# Refining a nanobody against oxaloacetate decarboxylase

The target is the oxaloacetate decarboxylase alpha chain from Bacteroidia.

Target sequence, possibly a single domain: MEGKFFLVKGAQETPLQVGDTVKEGDVICYVEAMKTYNAIRAEFGGTVTAICVNPGDAVSEDDVLMKIG

Starting nanobody, numbered sequentially rather than by an antibody scheme: QVQLVESGGGLVQPGGSLRLSCAASGFIESIFVRAWFRQAPGKEREGVSWLGGEGGGTTYVDSVKDRFTISRHNANNTVYLQMNMLKPEDTAIYYCAARAVETEDGILRYRRYWGQGTQVTVSS

Computed backbone of the complex, before any changes:
Amino acid sequence: MEGKFFLVKGAQETPLQVGDTVKEGDVICYVEAMKTYNAIRAEFGGTVTAICVNPGDAVSEDDVLMKIG
Amino acid sequence: QVQLVESGGGLVQPGGSLRLSCAASGFIESIFVRAWFRQAPGKEREGVSWLGGEGGGTTYVDSVKDRFTISRHNANNTVYLQMNMLKPEDTAIYYCAARAVETEDGILRYRRYWGQGTQVTVSS
Repeated sequence: MEGKFFLVKGAQETPLQVGDTVKEGDVICYVEAMKTYNAIRAEFGGTVTAICVNPGDAVSEDDVLMKIG
Repeated sequence: QVQLVESGGGLVQPGGSLRLSCAASGFIESIFVRAWFRQAPGKEREGVSWLGGEGGGTTYVDSVKDRFTISRHNANNTVYLQMNMLKPEDTAIYYCAARAVETEDGILRYRRYWGQGTQVTVSS
């Protein structure tokens, strides 16, 4: 079962955009697996410099999801 | 990096039970899904059961529903697969797996980790 990439888990959230800043521990994206959105948290603060996959895309081993500078 | 080690496989008679264990070590904080897969002789590896992260649930392939139970014990970073009412068609190498997102130099990458597998044989 492959995971799928999302920026939000529901309509109530605002997706991150390139140029946004994040802090350590912030939820920055989700990988949907088993019909559950699994939150991915920032390991350190920074600015989103790239979002390398589109919402709904299947993700594979070693795919780059996002860059934070 | 994450390392996964399975244990608990063996030979059982039809109708018997086994409990598989999968201990995780290394950078386990990046893991967001734990899972069991199996590969029977001559077949492709197939998913068996999945356990989501915080607040996540469990999922099973239909052929093992009501017979297998995935669970976790957080204190030792171990996931279990309780296998009851085993059938000959459950014979396979069982692999535990983990899905993680790891950051290296500001780059977030999707990772999948596998154990080396443990043999389960269901035979008279």

All structures and binding outcomes here are computed, not measured.

## Mutant 1

Changing the binder's Glu54 to Gln and Gly55 to Ser gives predicted binding about as tight as the starting design's. Neither CDR2 position touches the target steadily, before or after. Binder Thr103 loses its hydrogen bonds to target Glu43 without evident cost. The starting design stays.

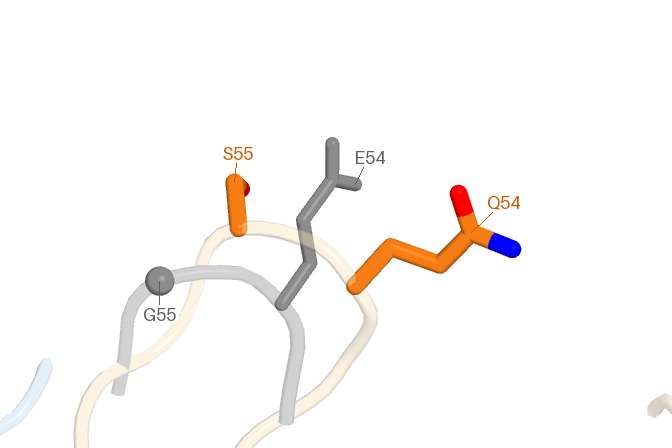
Glu54 to Gln and Gly55 to Ser, with old side chains gray and new ones orange; target residues, otherwise blue, are too distant to appear. In every panel, a dashed line is a polar contact in that particular model; the text goes by what most predictions agree on, which may be fewer bonds.

## Mutant 2

According to the prediction, Leu108 to Lys with Arg112 to Tyr binds much like the starting design, so neither is kept. In CDR3, Lys108 retains the backbone hydrogen bonds to target Leu65 and Met66, and its long hydrocarbon stem may imitate leucine against Ile28. Tyr112 gives up a salt bridge to target Glu2, possibly offset by a new one between binder Glu54 and target Arg41.

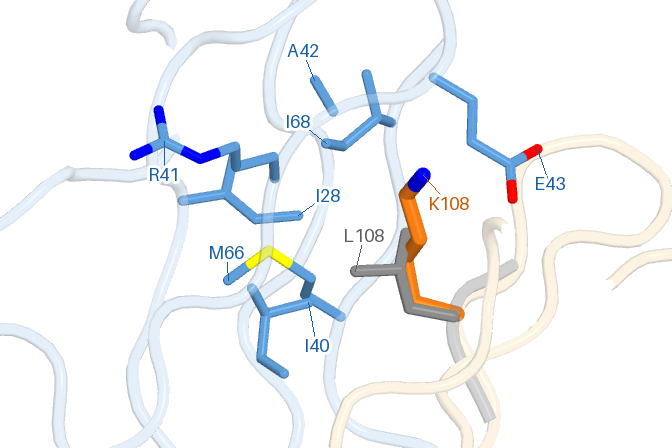
Leu108 to Lys, near target Ile28, Met66 and Ile68.

## Mutant 3

When Leu51 to Pro and Gly53 to Ser are modeled, the complex is essentially unaffected. Position 53 loses its backbone hydrogen bond to target Asn38, and both new CDR2 residues only graze Thr36. Neither carries forward.

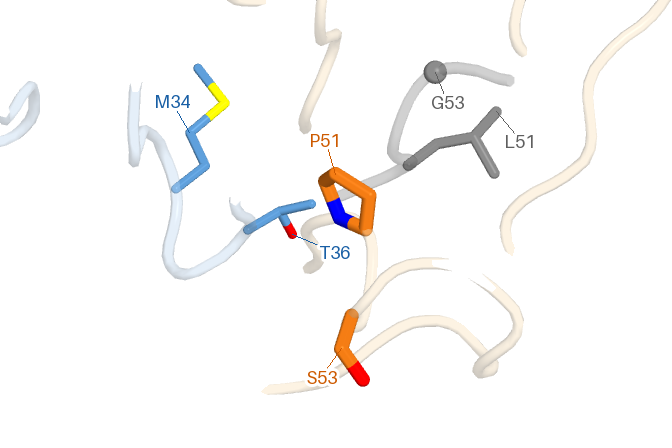
Leu51 to Pro and Gly53 to Ser near target Met34 and Thr36, with the old binder overlaid on the new pose.

## Mutant 4

The mutant combining Val33 to Ile, Glu54 to Gln and Glu102 to Arg should bind more tightly than the starting design, and becomes the best design so far.

In CDR1, the larger Ile33 rests against target Met34. In CDR3, Arg102 replaces an acid near target Glu43 with a positive charge, forming a salt bridge. Gln54 only brushes target Thr36. Hydrophobic packing and charge pairing are both plausible contributors, though neither is tested alone.

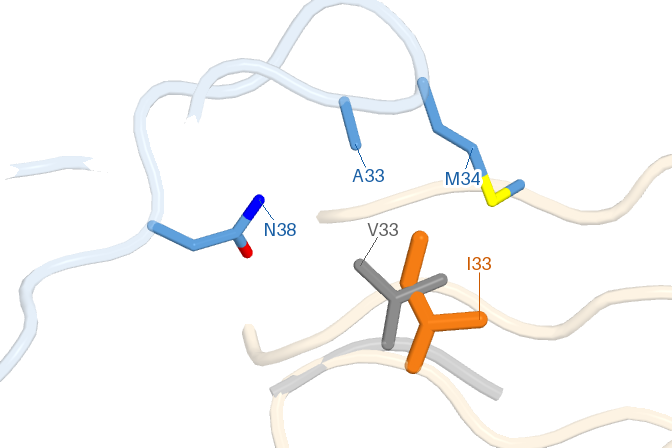
Val33 to Ile, beside target Ala33, Met34 and Asn38.

## Mutant 5

With Phe32 to His and Arg99 to Phe, predicted binding is far weaker than for the best design so far. The more polar His32 in CDR1 trades target Val31 for Ile40. In CDR3, phenylalanine cannot reproduce arginine's hydrogen bonds to the backbone of target Met1 and Glu2, and binder Tyr110 and Arg112 also lose their bonds to Glu2. Either substitution could be responsible, and both are dropped.

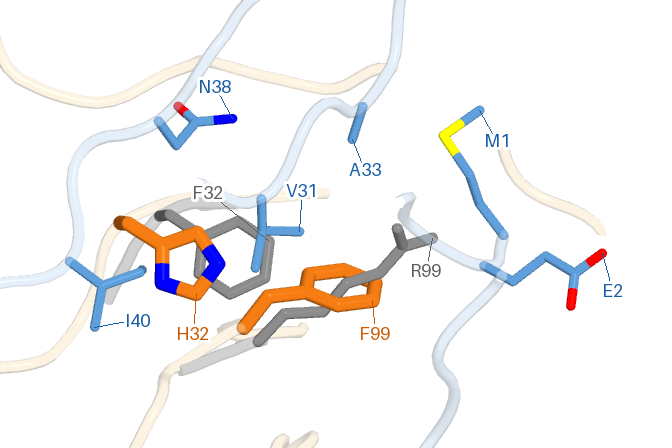
Phe32 to His and Arg99 to Phe, with target Met1, Glu2, Val31, Asn38 and Ile40.

## Mutant 6

The prediction has Phe32 to Leu with Ile107 to Arg binding worse than the best design so far. Leu32 still lies against target Val31 and Asn38, and adds Ile40. Arg107 in CDR3 keeps contact with target Val64 but brings a positive charge near Lys67. That repulsion, or the missing aromatic ring, may explain the decline.

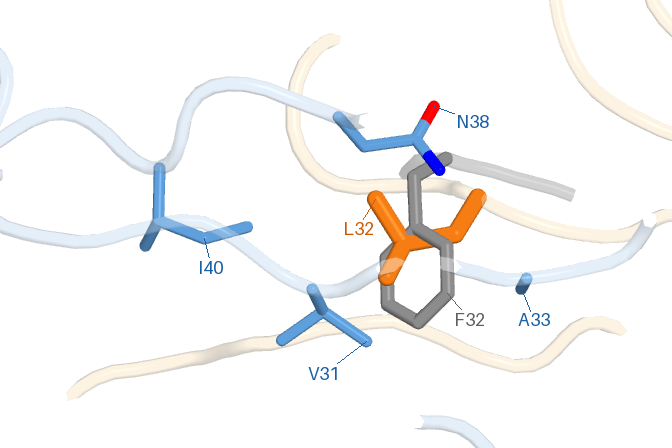
Phe32 to Leu, among target Val31, Asn38 and Ile40.

## Mutant 7

Modeling Ile33 to Leu and Gly106 to Arg on the best design so far destabilizes the complex. Leu33 still meets target Met34, while Arg106 in CDR3 keeps its backbone bond to target Ile68 and adds packing there and at Phe44. Although binder Tyr110 loses a hydrogen bond to target Glu2, the contacts offer no clear explanation.

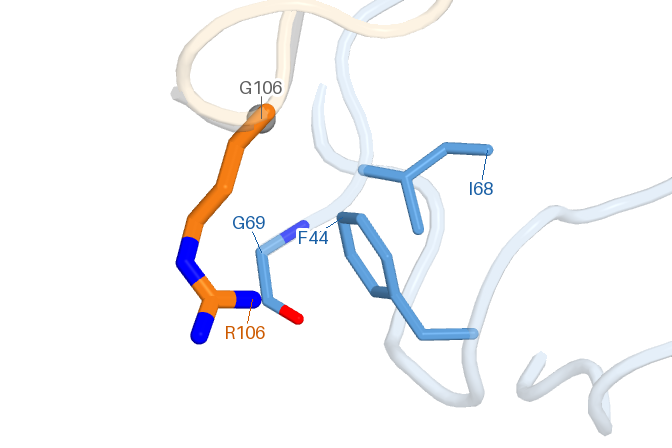
Gly106 to Arg, beside target Phe44, Ile68 and Gly69.

## Mutant 8

The mutant with Phe32 to His and Thr103 to Ile is expected to bind far less tightly than the best design so far. His32 keeps phenylalanine's partners, but Ile103 in CDR3 loses a backbone hydrogen bond to target Glu43, and binder Ile33 slips off target Met34. Both His32 mutants fare badly, suggesting that a polar ring suits this site poorly, though neither isolates it.

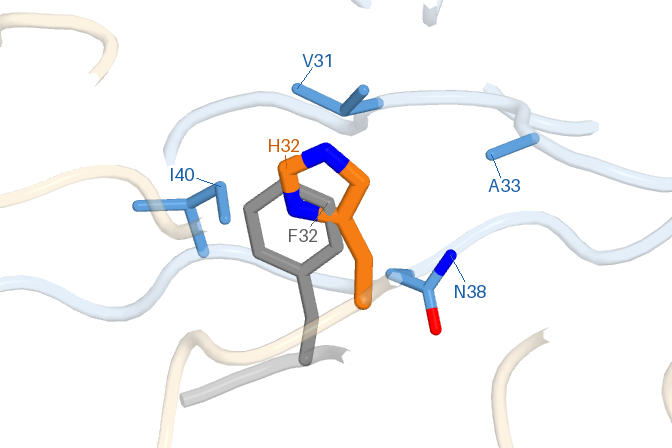
Phe32 to His, near target Val31 and Asn38.

## Mutant 9

Gly57 to Met with Leu108 to Phe gives far weaker predicted binding than the best design so far. Both add contacts: Met57 in CDR2 with target Met34, and Phe108 with target Ile40 and Ile68. However, binder Ile33 leaves Met34, and binder Arg102 and Thr103 lose their polar bonds to target Glu43. The extra bulk may displace more useful interactions.

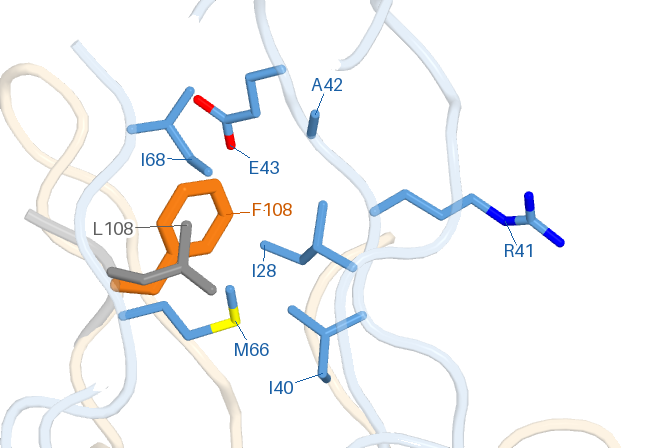
Leu108 to Phe, among target Ile28, Ile40, Met66 and Ile68.

## Mutant 10

According to the prediction, Arg109 to Gly with Arg112 to Glu binds worse than the best design so far. Gly109 gives up packing and a hydrogen bond with target Asp62. Glu112 loses the salt bridge to target Glu2 and puts a negative charge beside Glu61, probably a poor match for this acidic patch.

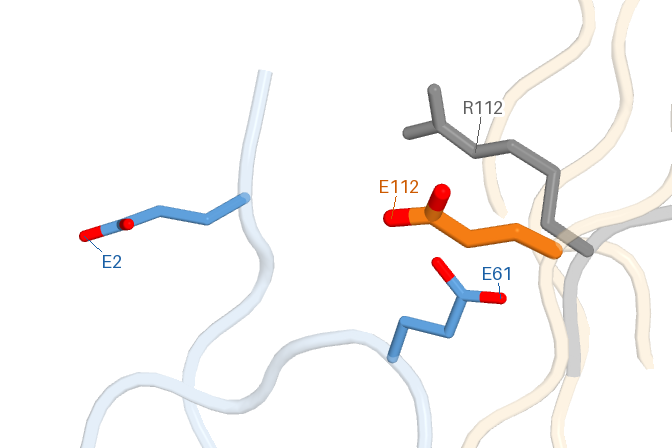
Arg112 to Glu, near target Glu2 and Glu61.

## Mutant 11

When Gly52 to Arg, Thr58 to Arg and Tyr110 to Phe are modeled, the complex is less stable than with the best design so far. In CDR2, Arg52 lies against target Met34 and Thr36, while Arg58 finds no lasting partner. Phe110 keeps tyrosine's packing and backbone pairing but, lacking the hydroxyl, loses the hydrogen bond to target Glu2. The three effects cannot be separated.

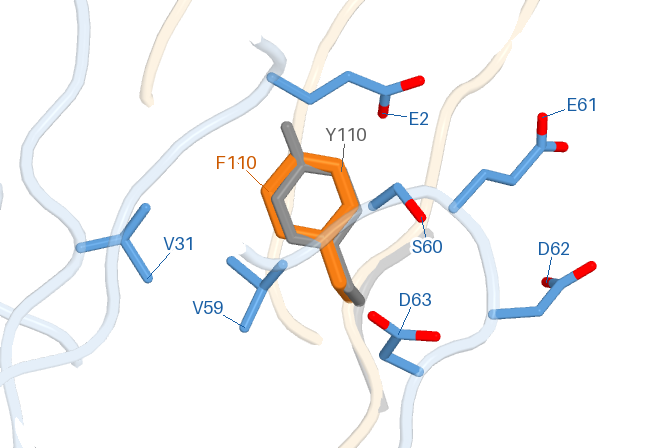
Tyr110 to Phe, with target Glu2 and Val59 through Asp63.

## Mutant 12

The mutant with Gly55 to Ser and Thr59 to Gln should bind more tightly than the best design so far, and replaces it. Ser55 reaches target Thr36, where glycine had no steady contact, and Gln59 settles against Met34, which threonine only grazed. Binder Gln54 now meets target Asn38 and hydrogen bonds to the backbone of Ala39. Ser55 brought no gain in mutant 1, so this closer CDR2 fit may depend on Gln59 or on the earlier substitutions.

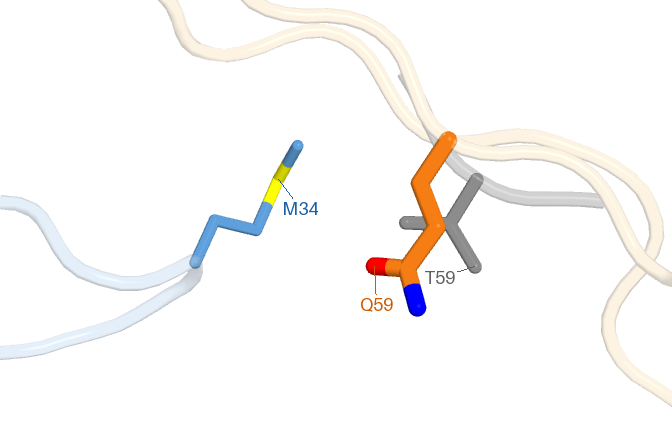
Thr59 to Gln, beside target Met34.

## Mutant 13

Gly53 to Ile with Gly57 to Ile gives tighter predicted binding than the best design so far, and both carry forward. Ile57 turns a glancing contact with target Met34 into packing. Position 53 has no steady partner before or after, but replacing flexible glycines may help shape CDR2. Binder Phe32 also gains contact with target Ile40, and binder Gln54 with Ala39.

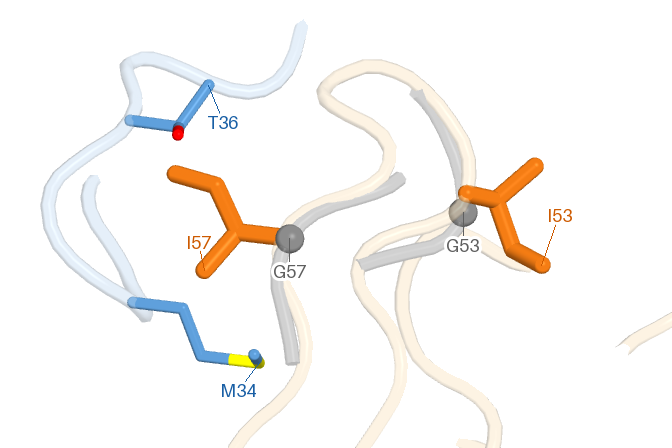
Gly53 to Ile and Gly57 to Ile, with target Met34 and Thr36.

## Mutant 14

The prediction has Gln59 to Thr, Tyr110 to Arg and Arg112 to Lys together binding worse than the best design so far. Thr59 largely withdraws from target Met34. Arg110 gains a salt bridge to target Glu2 but stops packing against Glu61, while Lys112 loses its own bridge to Glu2. The bridge merely moves, so reduced packing may be the cost.

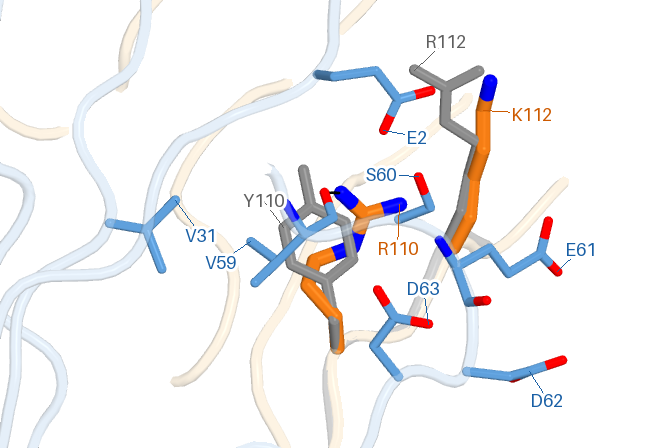
Tyr110 to Arg and Arg112 to Lys, near target Glu2 and Val59 through Asp63.

## Mutant 15

Modeling Arg102 to Ile and Tyr110 to Ile leaves the complex about as stable, so the best design so far stays. Ile102 loses the salt bridge to target Glu43. Ile110 loses its hydrogen bonds to target Glu2, but keeps the backbone pairing with Asp62 and Asp63 and reaches Val31. Other binder residues may compensate: Arg99 forms a salt bridge to Glu2, and Thr103 adds a hydrogen bond to Glu43.

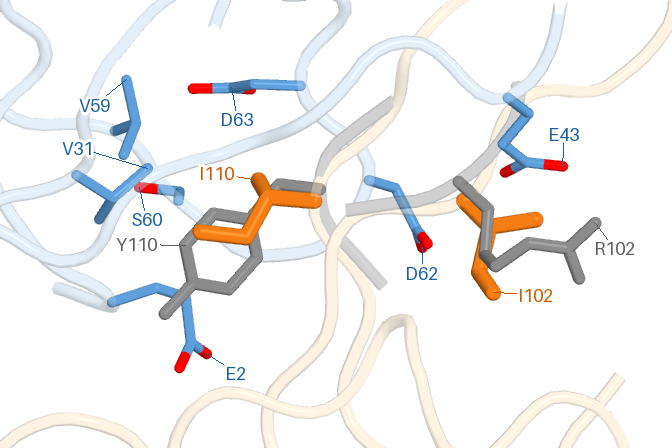
Arg102 to Ile and Tyr110 to Ile, with target Glu2, Val31, Glu43 and Val59.

## Mutant 16

The mutant with Phe27 to Ile and Ile57 to Asp should bind much as the best design so far does, and is not kept. Position 27 in CDR1 only skims target Glu43 either way. Asp57 gives up close packing with target Met34, suggesting that this contact is dispensable.

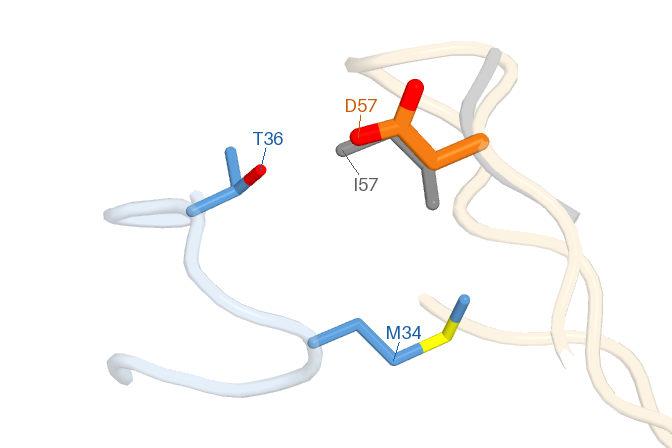
Ile57 to Asp, near target Met34 and Thr36.

## What this target wants

The best design overall is mutant 13, predicted to bind far better than the start, with a confidently modeled interface. It carries Ile33, Ile53, Gln54, Ser55, Ile57, Gln59 and Arg102.

Final sequence: QVQLVESGGGLVQPGGSLRLSCAASGFIESIFIRAWFRQAPGKEREGVSWLGIQSGITQYVDSVKDRFTISRHNANNTVYLQMNMLKPEDTAIYYCAARAVRTEDGILRYRRYWGQGTQVTVSS

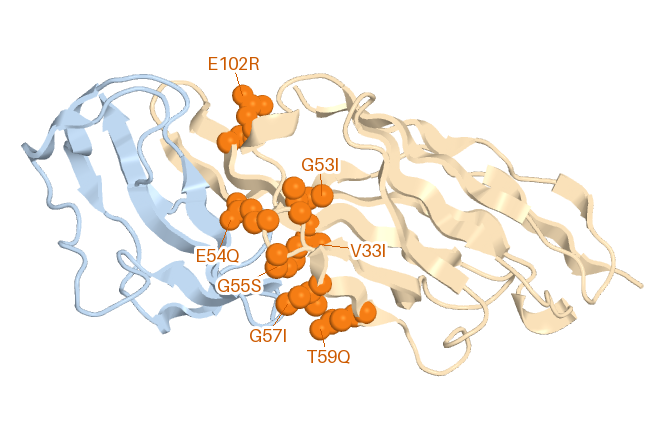
The final complex, with the target pale blue, the binder pale orange and changed side chains as orange spheres.

The predictions favor a CDR3 that pairs backbone to backbone with the target, joining binder Gly106, Leu108 and Tyr110 to the stretch from Asp62 to Ile68. Around it, binder Arg102, Arg111 and Arg112 meet target Glu43, Asp62 and Glu2, while Arg99 and Arg109 hydrogen bond to the target's backbone. Some replacements are tolerated in combination, including Ile102, Lys108, Ile110 and Tyr112.

In CDR1, they favor hydrophobic side chains: Phe32 against target Val31 and Ile40, and Ile33 against Met34. In CDR2, they favor neutral polar residues at 54, 55 and 59, lying along target Met34 to Ala39. Position 57 appears more forgiving.

The substitutions to avoid are inferred from combined changes: histidine at binder position 32, phenylalanine at 99 or 108, a positive charge at 107 near target Lys67, and an acid at 112 near target Glu61. Extra bulk looks unpromising wherever it costs existing hydrogen bonds and salt bridges.